# Editing a minibinder against histidinol-phosphatase

A phenylalanine projected from a helix at the binding site of histidinol-phosphatase from Bacillota, in a surface that mixed greasy and charged side chains. Variants of a 63-residue minibinder were each compared with the parent sequence, the best design up to that point. Every structure and binding outcome was computed, and none was measured.

Target sequence: MIDYHMHLENGPLTLEWLERFWQIAEKRGITEIGITEHCHKFREFYPMFKHLTRGEGSYQFMRDWIAEDFKINLDQYIELLLSARSQRIPVKIGLELDYLPGTESFAQKLISQYPFDFVLGSVHVIDKWGFDYAPEVWDNQDTDQAYRGYYEVLSSAVDSGLFDIAAHFDLIKVFGHRTDTRFTDHVCQILEKMARNQLSLELSSAGLRKPVGEIYPADWILQRAGELEIPITFASDAHYPEDVGADFDQLLKAANRCGVSVYSIYSNRMRTTKAIEFDSASS

Starting binder: MDEEAKEIEEFLAGMSIRQLEIMLFIINQILKDDDSYFGNDEELKLIRKLAKKELKKKKKEEK

Predicted starting complex, target first:
Amino acid sequence: MIDYHMHLENGPLTLEWLERFWQIAEKRGITEIGITEHCHKFREFYPMFKHLTRGEGSYQFMRDWIAEDFKINLDQYIELLLSARSQRIPVKIGLELDYLPGTESFAQKLISQYPFDFVLGSVHVIDKWGFDYAPEVWDNQDTDQAYRGYYEVLSSAVDSGLFDIAAHFDLIKVFGHRTDTRFTDHVCQILEKMARNQLSLELSSAGLRKPVGEIYPADWILQRAGELEIPITFASDAHYPEDVGADFDQLLKAANRCGVSVYSIYSNRMRTTKAIEFDSASS
Amino acid sequence: MDEEAKEIEEFLAGMSIRQLEIMLFIINQILKDDDSYFGNDEELKLIRKLAKKELKKKKKEEK
Repeated sequence: MIDYHMHLENGPLTLEWLERFWQIAEKRGITEIGITEHCHKFREFYPMFKHLTRGEGSYQFMRDWIAEDFKINLDQYIELLLSARSQRIPVKIGLELDYLPGTESFAQKLISQYPFDFVLGSVHVIDKWGFDYAPEVWDNQDTDQAYRGYYEVLSSAVDSGLFDIAAHFDLIKVFGHRTDTRFTDHVCQILEKMARNQLSLELSSAGLRKPVGEIYPADWILQRAGELEIPITFASDAHYPEDVGADFDQLLKAANRCGVSVYSIYSNRMRTTKAIEFDSASS
Repeated sequence: MDEEAKEIEEFLAGMSIRQLEIMLFIINQILKDDDSYFGNDEELKLIRKLAKKELKKKKKEEK
């Protein structure tokens, strides 16, 4: 088992802090972790986000957030992870890349300067609206419009060539807002693109700790991914050591009931797959 | 514009000489070869201008 989604941002960028994440992973039977820090923590990514603060439709909470973020350097991050690897910690060098339409060339060129093992692609912003920032940002928003916008951006993201793994596929549900429109055709078309583009799908326990109280993605999406033979990666989205590998028994159960039998491992942006070993509860 | 330039300068001040050089390399490639950056080359040109200024300042301080 692997955990390919976690963040160091709530502590110092040090080996001691990273070791706490690995210690919990090891106790939970995880054999490899991927650190996937938010791209917006790195000064080098600042130019990609600047347009969110300008012009018609920009939000004060987004302007405030961007003014306070971008405080660490990619060199420090890479050097830390290489140092941990030299200490025999089985760590992969990852990144959580925010997909922002119109910034693809910058992201591609910047990412190519560093020895990432894999890149997560995430949609956190629709136009200039950071929909997952806090429950209150949904005040005066139309839920159907938000879902449509989210899947339109995600559809472009999976064709961008920027990342290897689509993170929290149905994140738009994070605060429990639902639509009567399921967007089934949109979702299935995106999954078909992912299969053709050889992307992996993140299976994440993080939603169990959010107001929605659900795994990302929902079972019907995961089942369709299984039919398309899209491999998954396991993810906690841990921001503290105690969350590493949290609720992975529920992820194994979801994979089993939805017909997903393989997971991905990455090195230097190259994928290999492994069979999922189910416990005695598997059918 | 003056407030925006100050915001950009603050972010750039935290970057090393190497990181400013990487950023300038990327921006110069985009402006030379690319058909769009969110459809607005003026923002990249502003960032480039301020990054060149910061790089010159940091190189002078190194000597």

Edits always refer to binder residues. The binder's first helix lay along target Y46, K50 and R54, and its second ran from target D75 to F106. A loop and a third helix met the target around P47 and H51.

## 1. Q19N

Predicted affinity after Q19N stood below that of the parent sequence. In helix 2, glutamine had hydrogen-bonded to target E44 and N73. Asparagine, one methylene shorter, touched both but bonded only to N73, suggesting that reach mattered here. The edit was dropped.

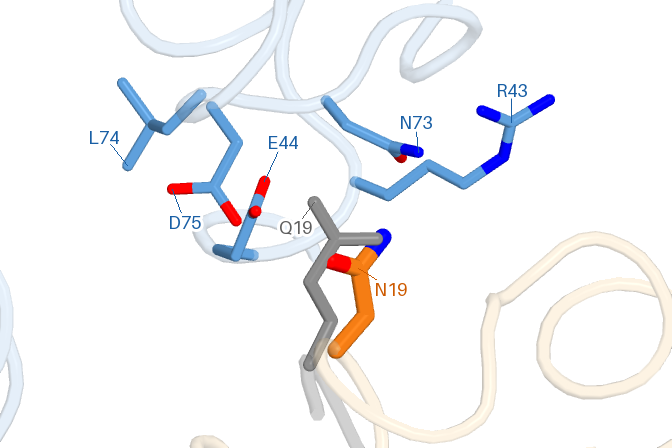
Q19N near target E44 and N73, with the old side chain gray, the new one orange and target residues blue. Only one of the repeated predictions is pictured each time, with dashes for its possible hydrogen bonds; the description keeps to bonds found in a majority of the models.

## 2. E4Y + Q19Y + F25L + I30L

Put simply, E4Y + Q19Y + F25L + I30L made the modelled binder stick far less tightly. Y4 hydrogen-bonded to target K50 but gave up the salt bridge to R54. Y19 bonded to the backbone of target E44 and left N73. L25 made no steady contact, and L30 lost isoleucine's hold on target S105 and F106. The losses were too scattered to blame one edit, and none was kept.

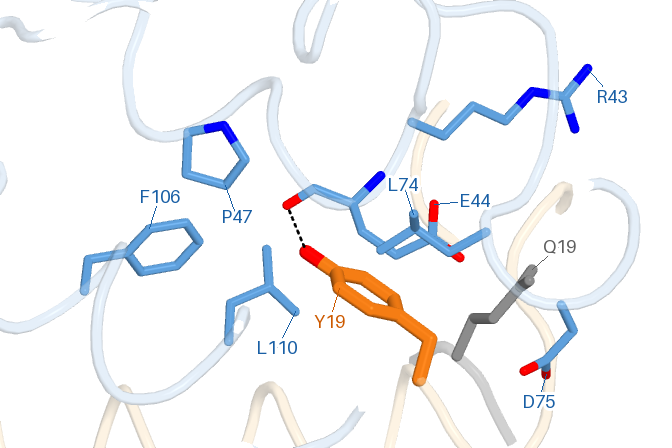
Q19Y with target R43, E44, P47 and D75.

## 3. Q29D

With Q29D in place, predicted binding was about the same as for the parent sequence. Glutamine in helix 2 had rested against target K109, and aspartate added a salt bridge to it. The cost of stripping water from both charges may have cancelled the gain. Q29 stayed.

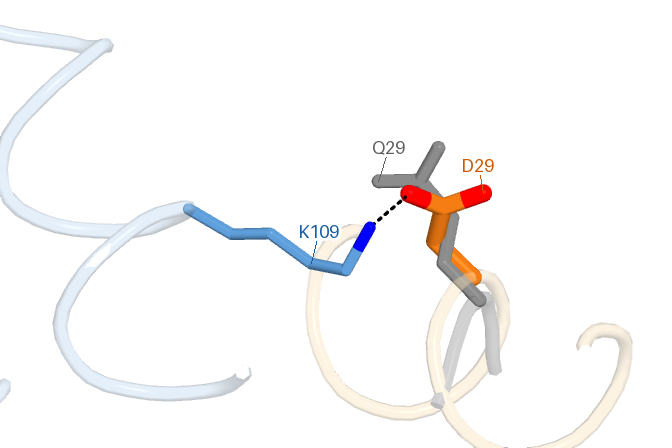
Q29D beside target K109.

## 4. I30V

I30V gave a better binder by prediction. Valine kept isoleucine's contacts with target S105 and F106, while binder I26 reached target Q113 and binder D33 paired with target K109. Removing one carbon while retaining the β-branch may have let helix 2 settle more closely. This became the parent sequence.

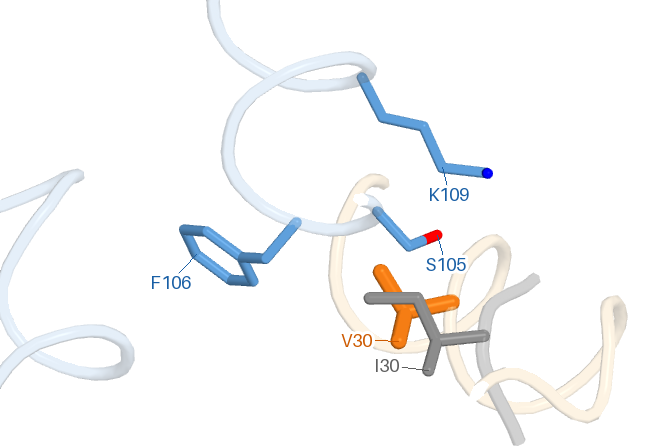
I30V with target S105, F106 and K109.

## 5. E4F

With E4F, the computed affinity of the binder fell. Both side chains lay against target K50 and R54 from helix 1, but only glutamate could form the salt bridge with R54. Like the earlier tyrosine, the ring apparently made a poor substitute for a negative charge. E4 was retained.

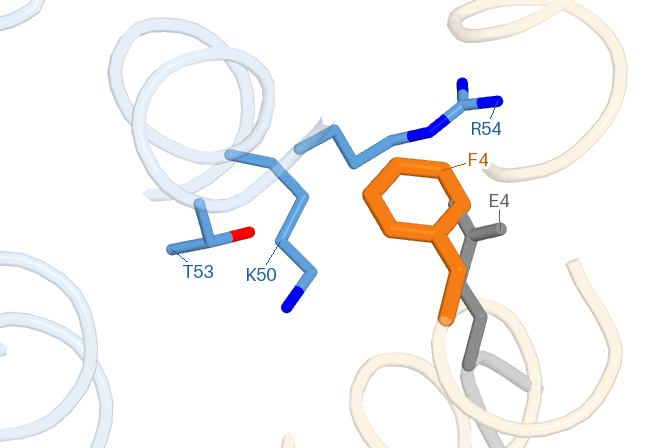
E4F beside target K50 and R54.

## 6. E43L

Predicted affinity after E43L stood above that of the parent sequence. In helix 3, glutamate had touched target K50 and formed a salt bridge with R54. Leucine gave up the bridge and nestled against target K50, H51 and R54. Lysine and arginine have long hydrocarbon stems, and covering these and the histidine ring was probably worth more than the ion pair. L43 was carried forward.

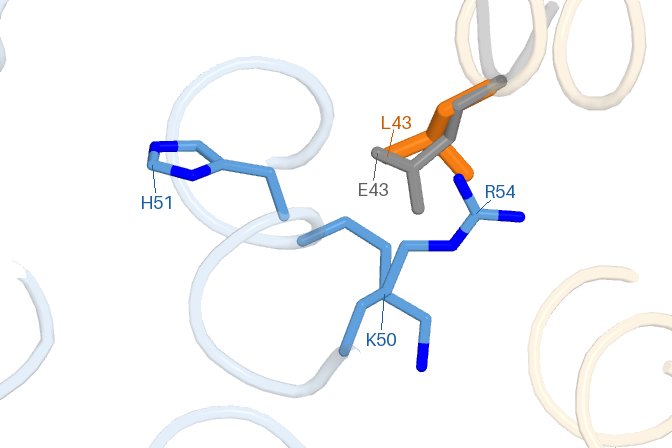
E43L with target K50, H51 and R54.

## 7. R18H

Put simply, R18H was predicted to make the binder stick far less tightly, and no reliable bound arrangement emerged. Arginine, early in helix 2, had formed a salt bridge with target D75. Histidine is shorter and mostly uncharged at neutral pH, so it probably could not supply that anchor. R18 stayed.

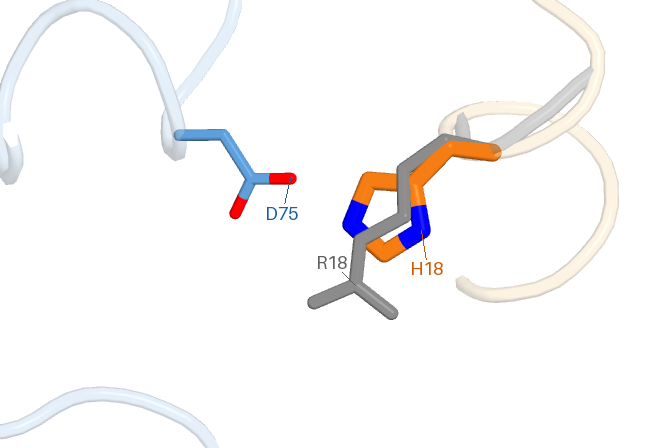
R18H laid onto the parent's pose, near target D75.

## 8. N40D

With N40D in place, modelled binding was about as strong as before. The loop asparagine had no steady partner, whereas aspartate formed a salt bridge with target R54. That arginine already paired with binder E4, which may have limited the value of another acid. The parent sequence was unchanged.

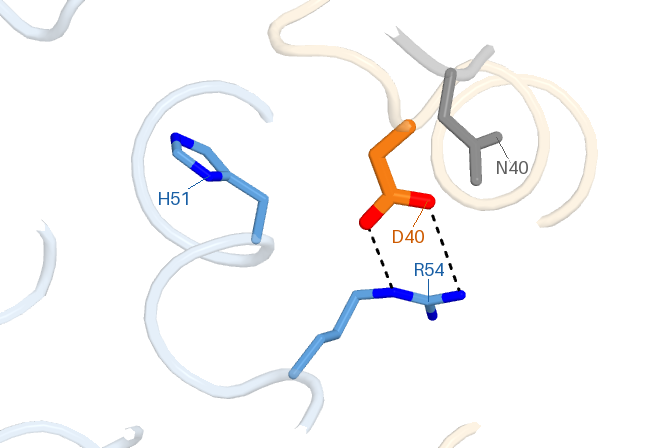
N40D near target H51 and R54.

## 9. G14Q + I26A + Y37E + F38Y

G14Q + I26A + Y37E + F38Y brought essentially no change in predicted binding. Q14 leaned on target R43, which glycine had only grazed. A26 kept target F106, K109 and L110 but lost Q113, while binder I22 and I27 reached target Y114 and F106, respectively. In the loop, E37 lost tyrosine's faint contacts, and Y38 hydrogen-bonded to the backbone of target P47 while trading P101 for T103. Gains and losses may have balanced, and the set was not kept.

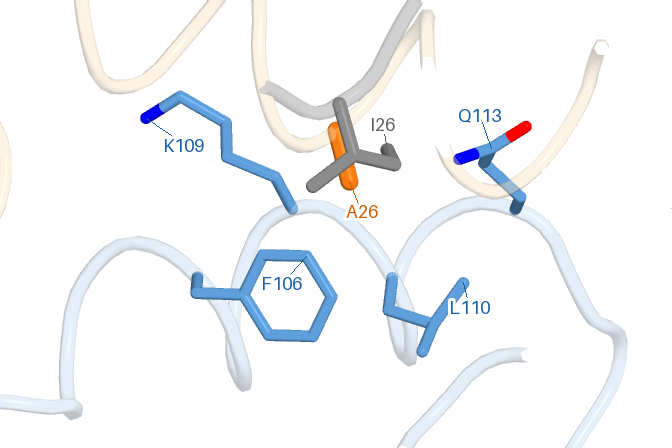
I26A with target F106, K109, L110 and Q113.

## 10. I26A + Q29G + G39P + N40D

With I26A + Q29G + G39P + N40D, the predicted affinity rose. A26 touched only target F106 and L110, and G29 largely withdrew from target K109. Binder I22 and I27 again met target Y114 and F106, suggesting that a small residue at 26 let its neighbours approach.

Where glycine had made no steady contact, P39 lay against target H51, G102 and T103, and its ring may have stiffened the loop. D40 paired with target R54, and binder S36 gained a hydrogen bond to target S105. N40D had been neutral alone and the other edits were never isolated, so the credit belonged to the set, which formed the new parent sequence.

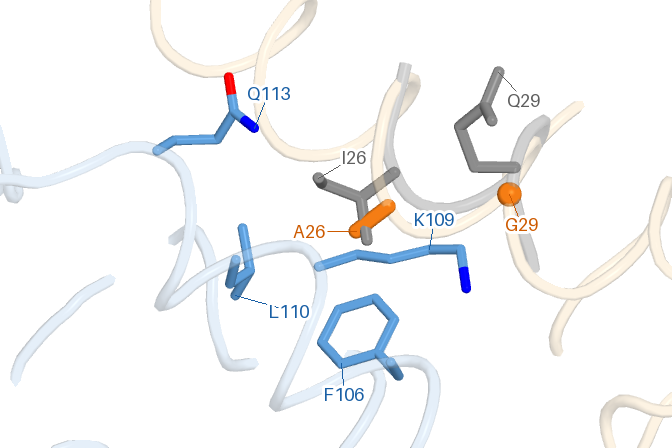
I26A and Q29G with target F106, K109, L110 and Q113.

## 11. I22T

Computed affinity after I22T stood level with that of the parent sequence. Isoleucine in helix 2 had rested on target Y114. Threonine kept that contact, touched target E44, and hydrogen-bonded to target Y114 and, through the backbone, Q113. These polar bonds may merely have replaced bonds to water. I22 stayed.

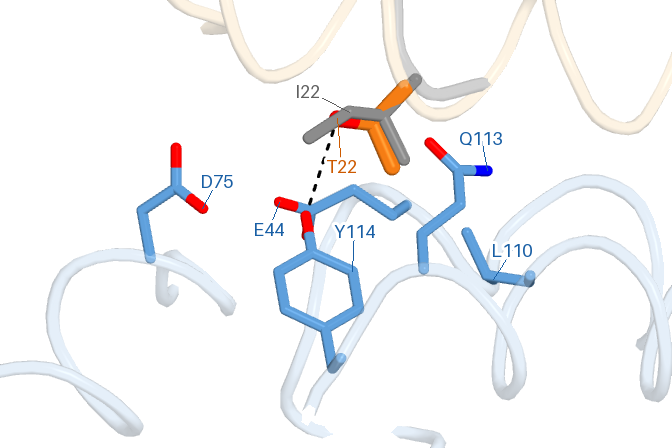
I22T with target E44, Q113 and Y114.

## 12. M1S + E7R + I8K + I22V

Put simply, M1S + E7R + I8K + I22V made the modelled binder stick far less tightly, with no dependable placement on the target. M1 had had no steady partner, and I22 had touched target Y114. In helix 1, E7 had paired with target K50 and I8 had lain against it. Placing two positive charges beside that lysine was a plausible cause, though not one tested separately. All four edits were discarded.

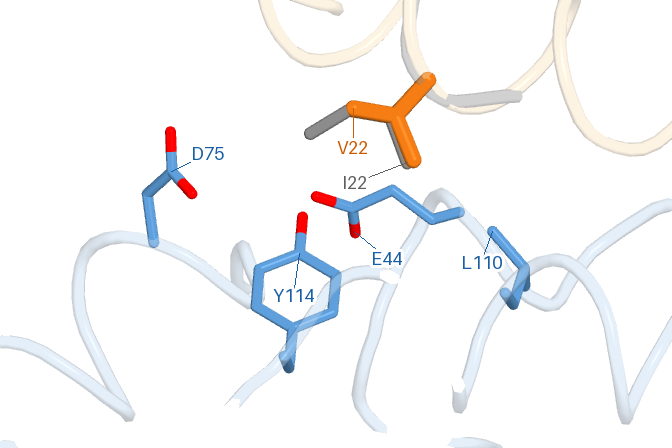
I22V laid onto the parent's pose, near target E44, L110 and Y114.

## 13. E7K + I8E + V30T + F38V

With E7K + I8E + V30T + F38V in place, predicted binding was weaker than for the parent sequence. K7 lost the salt bridge to target K50, but E8 took it over and hydrogen-bonded to target Y46. T30 exchanged valine's packing for a bond to the backbone of target F106. F38 had sat among target M48, H51, T103 and F106, whereas V38 only brushed G102. The lost nonpolar contact could explain the decline, although no edit was isolated. None was adopted.

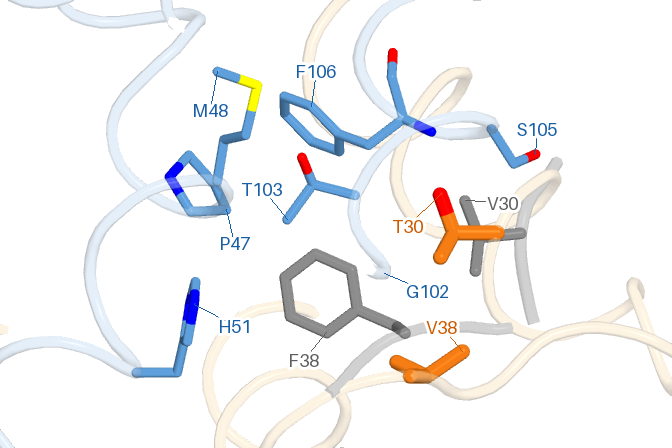
F38V and V30T with target M48, H51, G102, T103, S105 and F106.

## 14. S36A

S36A made no appreciable difference to predicted binding. Without the hydroxyl, this loop residue lost its hydrogen bond to target S105 and scarcely touched it, so that bond seemed to contribute little. S36 remained.

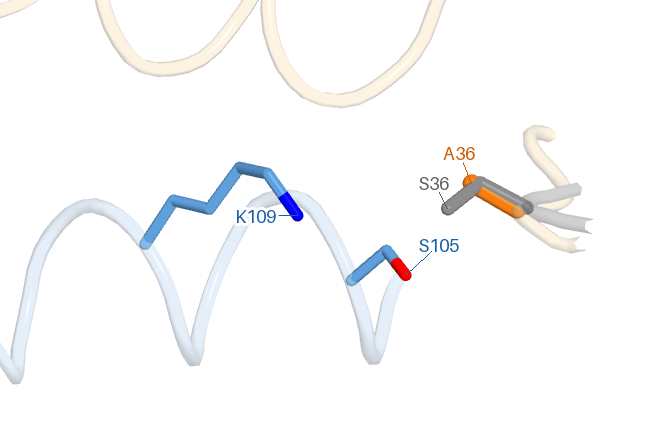
S36A near target S105 and K109.

## 15. M1D + Q19F + P39Y + L43E

With M1D + Q19F + P39Y + L43E, the predicted affinity fell sharply, and the binder found no credible pose. M1 had made no steady contact, but Q19 had touched target E44 and N73, and both P39 and L43 had lain against target H51. L43E reversed an earlier gain, and the two aromatic rings may have fitted poorly. Their separate effects were unknown, and the set was dropped.

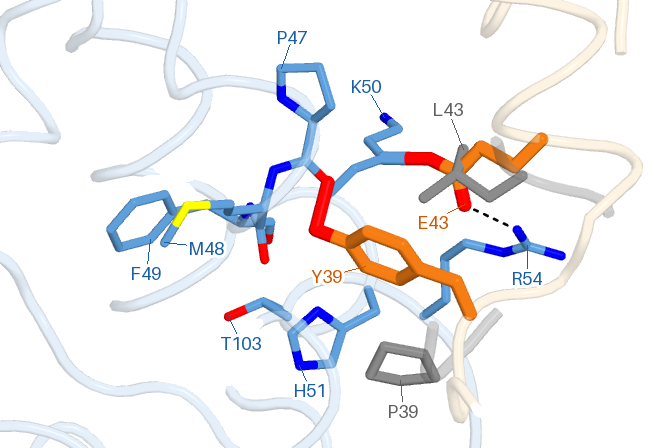
P39Y and L43E laid onto the parent's pose, near target K50, H51, R54 and T103.

## What this target wants from a binder

The best design was variant 10, carrying I26A + Q29G + I30V + G39P + N40D + E43L. It was predicted to bind far better than the starting design, with a confidently modelled interface.

Final binder: MDEEAKEIEEFLAGMSIRQLEIMLFAINGVLKDDDSYFPDDELLKLIRKLAKKELKKKKKEEK

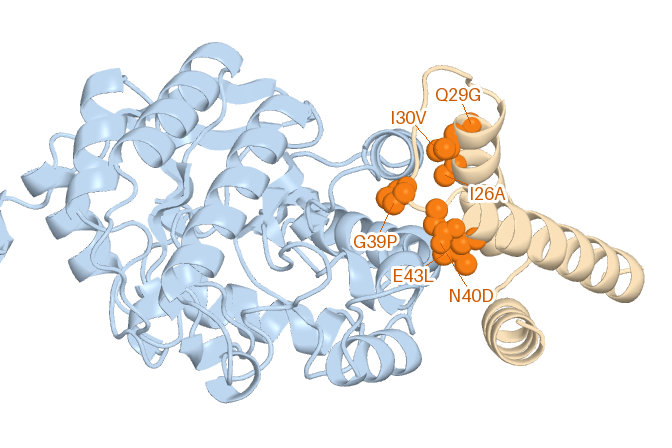
The whole final complex, with the target pale blue, the binder pale orange and side chains that differ from the start as orange spheres.

The predictions favored arginine at binder position 18 for target D75, glutamate at 4 for target R54, and glutamine over asparagine at 19 for target E44 and N73. They favored nonpolar packing elsewhere: valine at 30 against target F106, and leucine at 43 across target K50, H51 and R54. Combined edits gave less certain support to small residues at 26 and 29, phenylalanine at 38, proline at 39 and an acid facing target K50. Binder F11, M15, M23 and I47 also lined the interface but were never varied.

The predictions argued against shortening R18 or Q19, putting an aromatic ring at 4 and, more tentatively, placing positive charge at 7 and 8 or bulky rings at 19. Extra salt bridges or hydrogen bonds from positions 22, 29 and 40 brought no predicted gain on their own.